# Tuning a nanobody against a CopC domain-containing protein

The target is a CopC domain-containing protein: MRFLQAVIFAFATSAISAISSGAWAVGFKDIVISTKEDSDAAQSSFAPDTPKIFVSAHLTKDVPSGSDVNIAWVAVDTGGAAPPNYKINSVNLHIGSLTNHVKSSMTKPNNGWPVGSYEIEFSVNGKVMETTDFTIK

The starting binder is a 118-residue nanobody: QVQLVESGGGLVQAGGSLRLSCVVSGSTSRNYWMGWYRQAPGKQRELVAAIINDDSTNYVDSVKGRFTISKDNAKKTVYLQMNSLKPEDTADYFCNLARLFGPPLDVWGQGTQVTVSS

Backbone model:
């Protein structure tokens, strides 16, 4: 950490990194959450009775072949239906040389999606690189 | 079938410590939480602390820095270490194991009373 106690996220090191909030796009782009697989029509809000929610994203060059990608679904605040930041489920994907697109989906629970705020976390080799949000209302 | 048995409650002076234990018979694989809830007389049951998928913990603000939830997977036991106890912590404490996604699960223990005298 040579320079530099004054550096917030300026220069691509980790504390943690010069990587700014612009690091939010690192690894993943064109993120779409929808009610249909492979939809280009992004949504940010869904009804509690929605049968299935899909997410997809394109990989950037910062995710090389051989990486492990994790997509995690998190219930951030459901008004007490679950504890805050309840990690619902995740999927691990091993990235091949021809892979430029990743997907995940979650099926409605038996009693419907708890009303509240949710996020989807995209990780590369165990490090969260991007998140995107949706709500159930 | 999953069952939960709490222990470790009792009478303690303010400023003292207790450790609650919750022994789990049976198990689930993933995507659940275990939590400690409490209910004081005349009040609604409230979350005190939770451990989610053995990964992360959450606490109600009034106990942050005083209470610690932990799990021993070998003993199938979840603990609540309660330090710097206050009379306001007096309640019945309940262990819960729950899951909302996938096969439903919502199991409660019998409760253990904690009384903090001033």
């Amino acid at each position: 950490m040579r320079f530099l106690q004054a550096v917030i996220f300026a220069f691509a090191t980790s504390a943690i990194s010069a990587i700014s909030s612009g690091a939010w796009a690192v690894g993943f782009k064109d993120i779409v959450i929808s009610t249909k697989e492979d939809s280009d029509a992004a949504q940010s809000s869904f009804a509690p009775d929605t049968p299935k929610i899909f997410v997809s994203a394109h990989l950037t060059k910062d995710v090389p072949s051989g990486s492990d990608v994790n997509i995690a679904w998190v219930a951030v605040d459901t008004g007490g239906a679950a504890p805050p930041n309840y990690k619902i489920n995740s999927v691990n994907l091993h990235i091949g040389s021809l892979t430029n697109h990743v997907k995940s989906s979650m099926t409605k629970p038996n009693n419907g999606w708890p009303v509240g705020s949710y996020e989807i976390e995209f990780s590369v080799n165990g490090k969260v690189m991007e998140t995107t949000d949706f709500t159930i209302k | 079938q999953v069952q939960l048995v709490e222990s470790g409650g009792g009478l303690v002076q303010a400023g003292g410590s207790l450790r609650l234990s919750c022994v789990v018979s049976g198990s689930t694989s993933r995507n659940y939480w275990m939590g400690w809830y409490r209910q004081a007389p005349g009040k609604q049951r409230e979350l005190v602390a939770a451990i989610i998928n053995d990964d992360s913990t959450n606490y109600v603000d009034s106990v942050k820095g005083r209470f610690t939830i932990s799990k021993d997977n070998a003993k199938k036991t979840v603990y609540l270490q309660m330090n710097s106890l206050k009379p306001e912590d007096t309640a019945d404490y309940f262990c819960n194991l729950a899951r909302l996604f996938g096969p439903p699960l919502d199991v409660w223990g019998q409760g253990t009373q904690v009384t903090v005298s001033s």

Residues are numbered sequentially along each chain, without an antibody numbering scheme. The site includes a target loop from Ala81 to Pro84, the strand that follows (Tyr86, Lys87, Ile88), and a second loop holding Pro109 and Pro114. The nanobody meets it with all three binding loops, CDR1 to CDR3, and with framework Leu47.

Every structure and outcome here is a computed prediction, and real binding may differ.

## I52L and S56P

What happens when two CDR2 residues change together? The binder's Ile52 packs against target Tyr86, while Ser56 has no steady contact.

Computed binding goes down sharply, and no reliable bound structure emerges. Leucine branches differently and proline constrains the backbone, so either could disturb the loop. The starting design remains the running best.

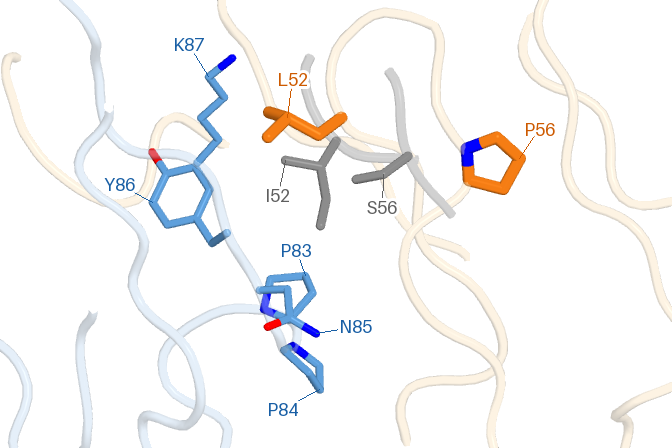
I52L and S56P laid onto the earlier pose near target Pro83 to Lys87, with old side chains gray, new ones orange and target residues blue. In every panel, a dashed line is a polar contact in that particular model; a bond that most other predictions lack is treated as absent in the text.

## N58Y, L105I and D106N

How does one CDR2 substitution fare with two in CDR3? The binder's Asn58 rests on target Pro84, and its Leu105 and Asp106 make no lasting contact.

The trio is predicted to stabilize the complex and becomes the running best. Tyr58 still meets Pro84, the other two stay off the target, and binder Asn53 now packs against target Lys87. Aromatic rings stack well on proline, a plausible explanation, though this step cannot divide the credit.

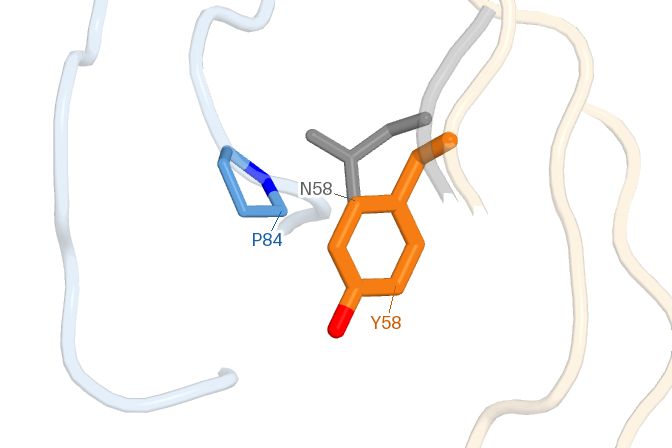
N58Y beside target Pro84.

## N53R

What does arginine do at binder position 53? Asn53 hydrogen-bonds to the backbone of target Lys87 and packs against that residue.

The substitution is expected to hurt badly, leaving the binder without a dependable placement. A long, positive side chain probably suits the neighborhood of a lysine poorly. Asn53 stays.

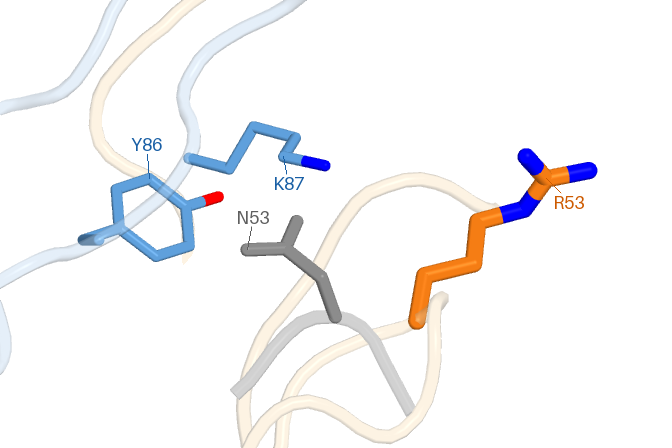
N53R with target Tyr86 and Lys87.

## Y58V

How does valine compare with tyrosine at binder position 58, where the ring lies on target Pro84?

Computed binding goes down. Val58 still reaches Pro84, and binder Asp54 gains a salt bridge to target Lys87, but Tyr58 is retained. The likely reason is that a ring covers more of the proline than valine can.

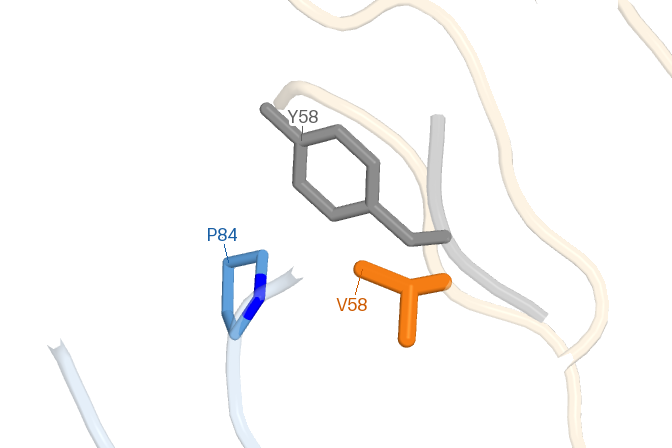
Y58V next to target Pro84.

## F101I

What follows from trading an aromatic side chain for an aliphatic one in CDR3? The binder's Phe101 nestles among target Ile88, Met106, Pro109, Trp113 and Pro114.

This is predicted to destabilize the complex severely, and the binding arrangement becomes uncertain. Isoleucine is also hydrophobic, but it presumably lacks the reach and flat face to fill this patch. Phe101 is kept.

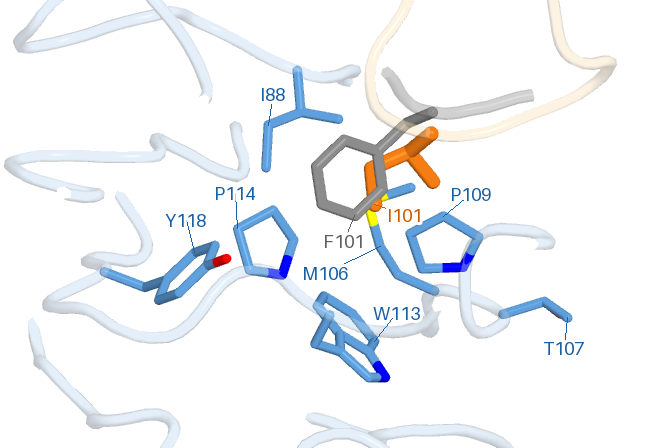
F101I among target Ile88, Met106, Thr107, Pro109, Trp113, Pro114 and Tyr118.

## M34I

What is the effect of changing the binder's Met34, a CDR1 residue with no steady target contact?

Computed binding goes up, and Ile34 joins the running best. It makes no steady contact either, so the interface does not explain the gain. This position usually faces the nanobody's core, where isoleucine might better support the neighboring Trp33, which packs on target Ala82, Pro83 and Tyr86.

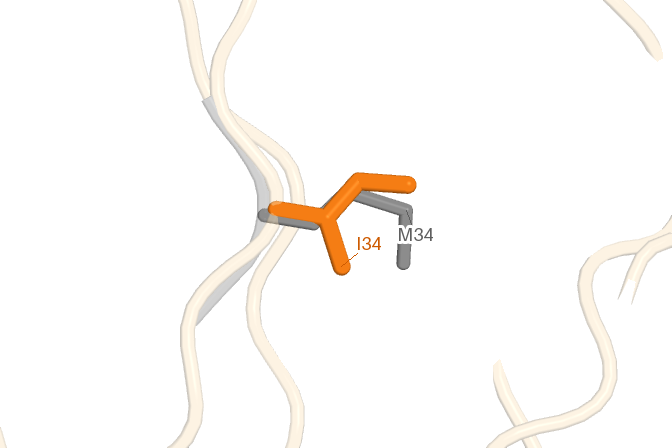
M34I, with no target residue close enough to draw.

## R30W, F101L and P104K

How does the binder take substitutions in CDR1 and CDR3 at once? Its Arg30 has no stable contact, Phe101 fills the patch around target Ile88 and Pro114, and Pro104 grazes target Asn110.

Together they are expected to hurt a great deal. No convincing complex is found, and all three are dropped. Losing the ring at 101 is a natural suspect after F101I, but the bulky tryptophan or the lost proline could contribute.

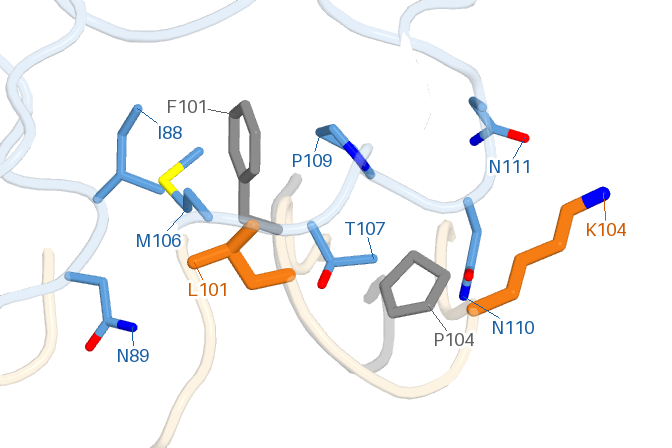
F101L and P104K near target Ile88, Asn89, Met106, Thr107 and Pro109 to Asn111.

## I52S

What does a small, polar residue do at binder position 52? In the running best, Ile52 packs against both Pro83 and Tyr86 of the target.

Computed binding goes down steeply, with no trustworthy pose to inspect, so Ile52 stays. With the rest of the binder as it is, serine may leave too much of that nonpolar surface uncovered.

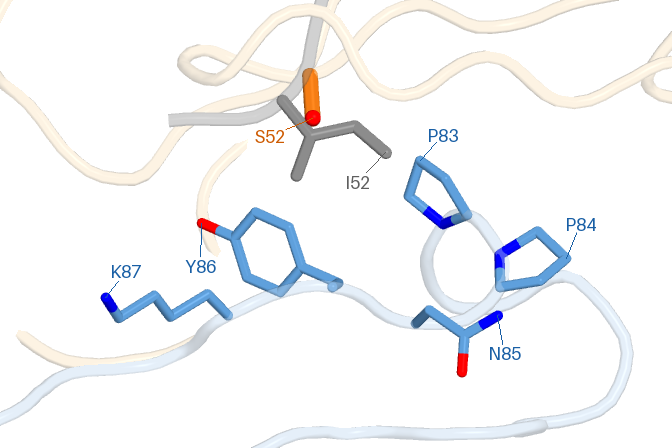
I52S beside target Pro83 to Lys87.

## A98S

What comes of adding a hydroxyl to the binder's Ala98, a CDR3 residue without steady target contact?

The change is predicted to destabilize the complex strongly and is set aside. Ser98 also stays off the target, so contacts offer no explanation. A polar group here might disturb how CDR3 folds.

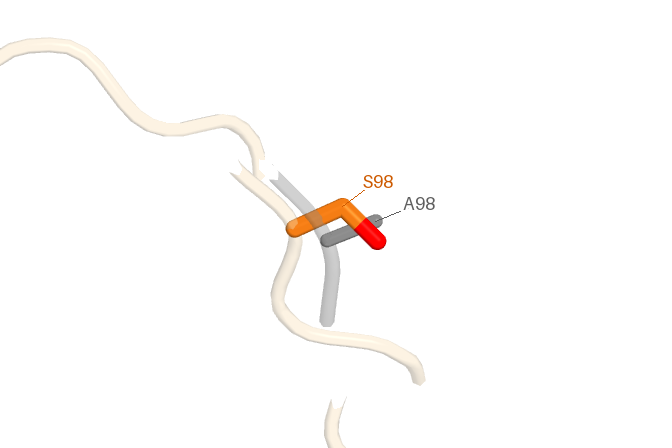
A98S, with no target residue near enough to show.

## I34F, Y58N and P103G

What if each binding loop receives a substitution? The binder's Tyr58 covers target Pro84, while Ile34 and Pro103 lack persistent contacts.

Computed binding goes down by a wide margin, and the binder's position is unresolved. Phenylalanine could crowd the core, asparagine gives up the ring on Pro84, and glycine could loosen CDR3. Their shares cannot be separated, and none is kept.

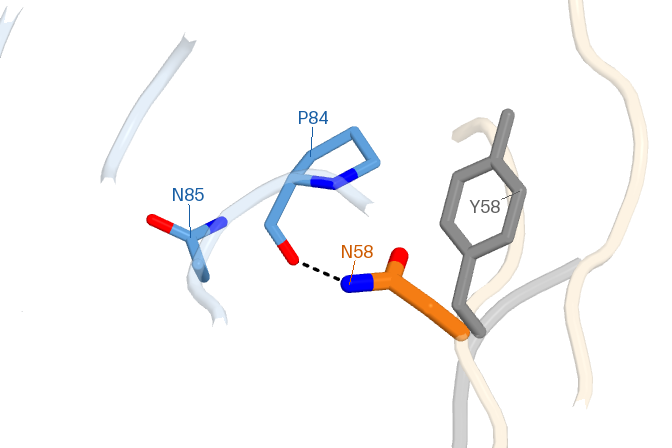
Y58N with target Pro84 and Asn85.

## I52S and L100V

How does serine at 52 behave alongside valine at 100? The binder's Ile52 contacts target Pro83 and Tyr86, and its Leu100 contacts target Ala81.

The pair is expected to help and becomes the running best. Ser52 keeps the Tyr86 contact, while Val100 packs on target Pro114. Binder Trp33 picks up Ala81, and Tyr32 forms a backbone hydrogen bond to Tyr86. Phe101 gains target Ala75 and leaves Trp113, and Asn53 loses its hydrogen bond to Lys87.

Since I52S alone is predicted to hurt badly, L100V is what makes serine workable here. The shorter residue may let the binder settle into a position that no longer needs bulk at 52. Valine without the serine is untested.

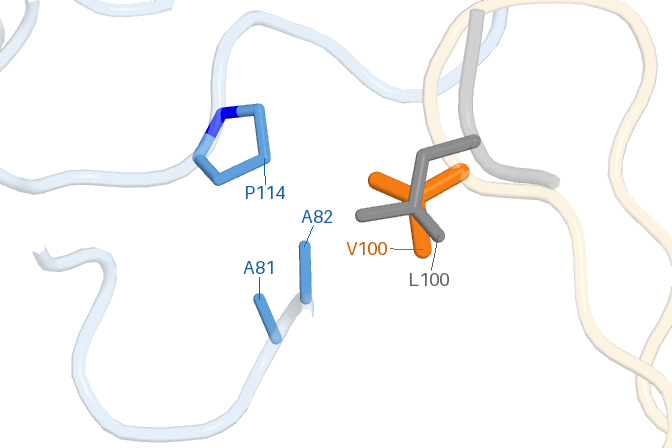
L100V near target Ala81, Ala82 and Pro114.

## Y32R

What happens when arginine replaces the binder's Tyr32, whose hydrogen bond to target Tyr86 involves the backbone?

Y32R is predicted to destabilize the complex greatly, yielding no credible docked structure, so tyrosine remains. Backbone bonds depend on loop shape, and the ring may help hold CDR1 in place.

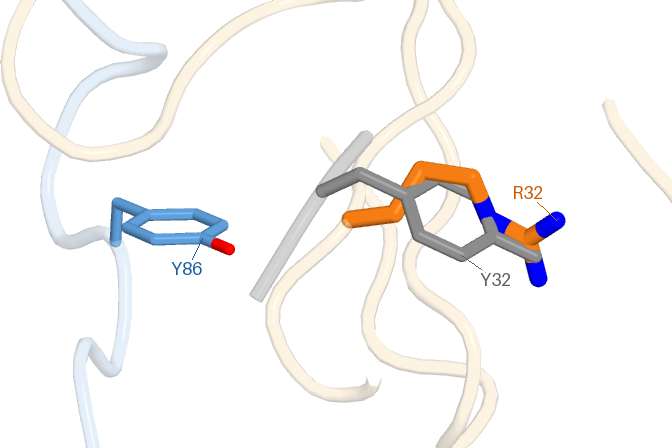
Y32R laid onto the earlier pose, beside target Tyr86.

## G102L

What does a side chain bring to binder position 102, where glycine only brushes target Pro109 and Asn110?

Computed binding goes down heavily, and no clear binding mode remains. The loop may need a backbone bend that glycine adopts easily, or there may be little room against the target. Gly102 is retained.

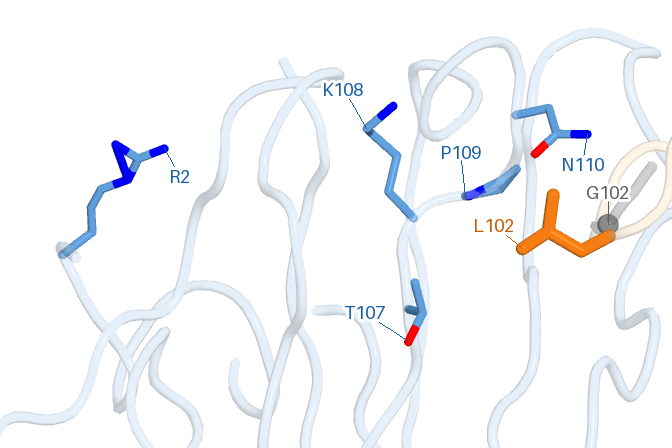
G102L with target Arg2 and Thr107 to Asn110.

## Y58L, G102S and P103L

How do a CDR2 substitution and two adjacent CDR3 ones combine? The binder's Tyr58 lies on target Pro84, Gly102 skims Pro109 and Asn110, and Pro103 skims Asn110.

The set is expected to hurt severely and is discarded. Without a reliable pose the cause is open, although losing both the ring at 58 and a glycine-proline turn would fit the earlier steps.

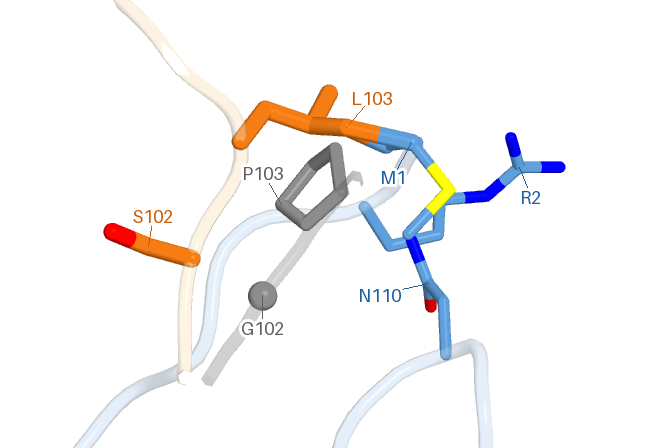
P103L and G102S near target Met1, Arg2 and Asn110.

## P103G

What does glycine alone do in place of the binder's Pro103, which has only a glancing contact with target Asn110?

Computed binding goes down markedly, and the binder finds no well-defined placement. With so little contact to lose, proline's value probably lies in stiffening the loop that presents Phe101. It stays.

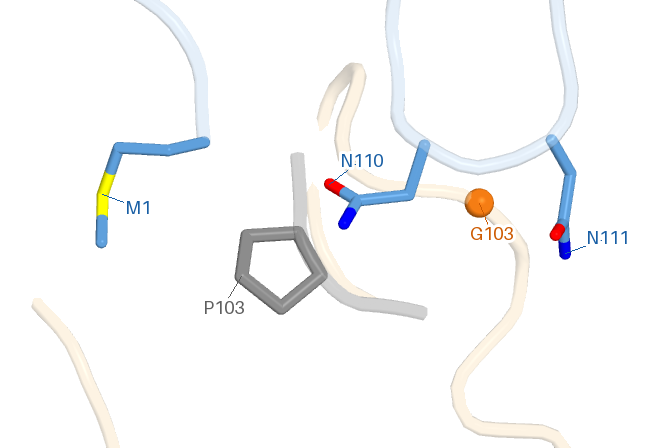
P103G laid onto the earlier pose, near target Met1, Asn110 and Asn111.

## R30G

What comes of removing the side chain from the binder's Arg30, which has no steady hold on the target?

The substitution is predicted to stabilize the complex and is carried forward. Gly30 makes no steady contact, the backbone hydrogen bonds from binder Asn31 and Tyr32 to target Tyr86 disappear, and Val100 leaves Pro114. These losses do not explain the gain, though glycine may let CDR1 relax.

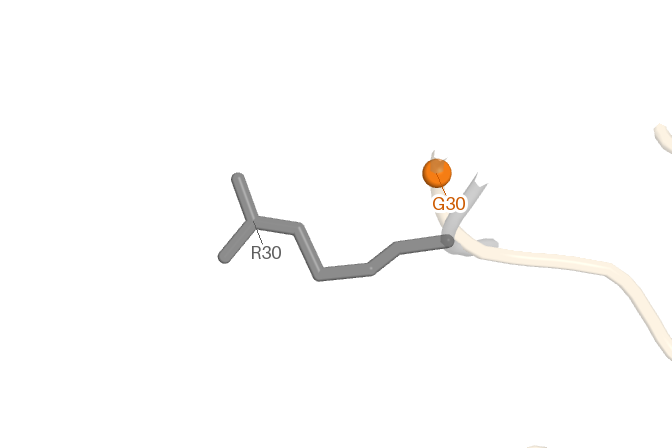
R30G, with no target residue within drawing distance.

## The resulting design

The best design overall carries R30G, M34I, I52S, N58Y, L100V, L105I and D106N. Its computed binding is far above the start's, and its interface is predicted with confidence.

Its sequence is: QVQLVESGGGLVQAGGSLRLSCVVSGSTSGNYWIGWYRQAPGKQRELVAAISNDDSTYYVDSVKGRFTISKDNAKKTVYLQMNSLKPEDTADYFCNLARVFGPPINVWGQGTQVTVSS

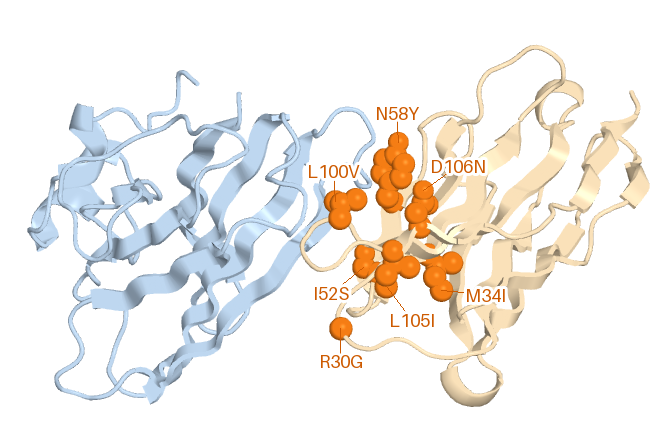
The whole final complex, with the target pale blue, the binder pale orange and side chains that differ from the start as orange spheres.

## What this target wants

The predictions favor aromatic side chains on the target's nonpolar, proline-rich surface. Binder Phe101 ends up against target Ala75, Tyr86, Ile88, Pro114 and Tyr118. Trp33, never varied, covers Ala81 to Pro83 and Tyr86, and Tyr58 lies on Pro84. Binder Leu47 and Ala50 add nonpolar packing on Pro83, and Ser52 meets Tyr86, though serine is favored only alongside Val100.

Near target Lys87, the modelled interface uses a negative charge, binder Asp54, and arginine at 53 is disfavored. Loop shape appears to matter too: the predictions favor Gly30, Tyr32 and Ile34 in CDR1, and Ala98, Gly102 and Pro103 in CDR3, where Pro104 rests on target Asn110.

On this evidence, avoid aliphatic replacements for the rings at 58 and 101, a hydroxyl at 98, bulk at 102 and extra flexibility at 103.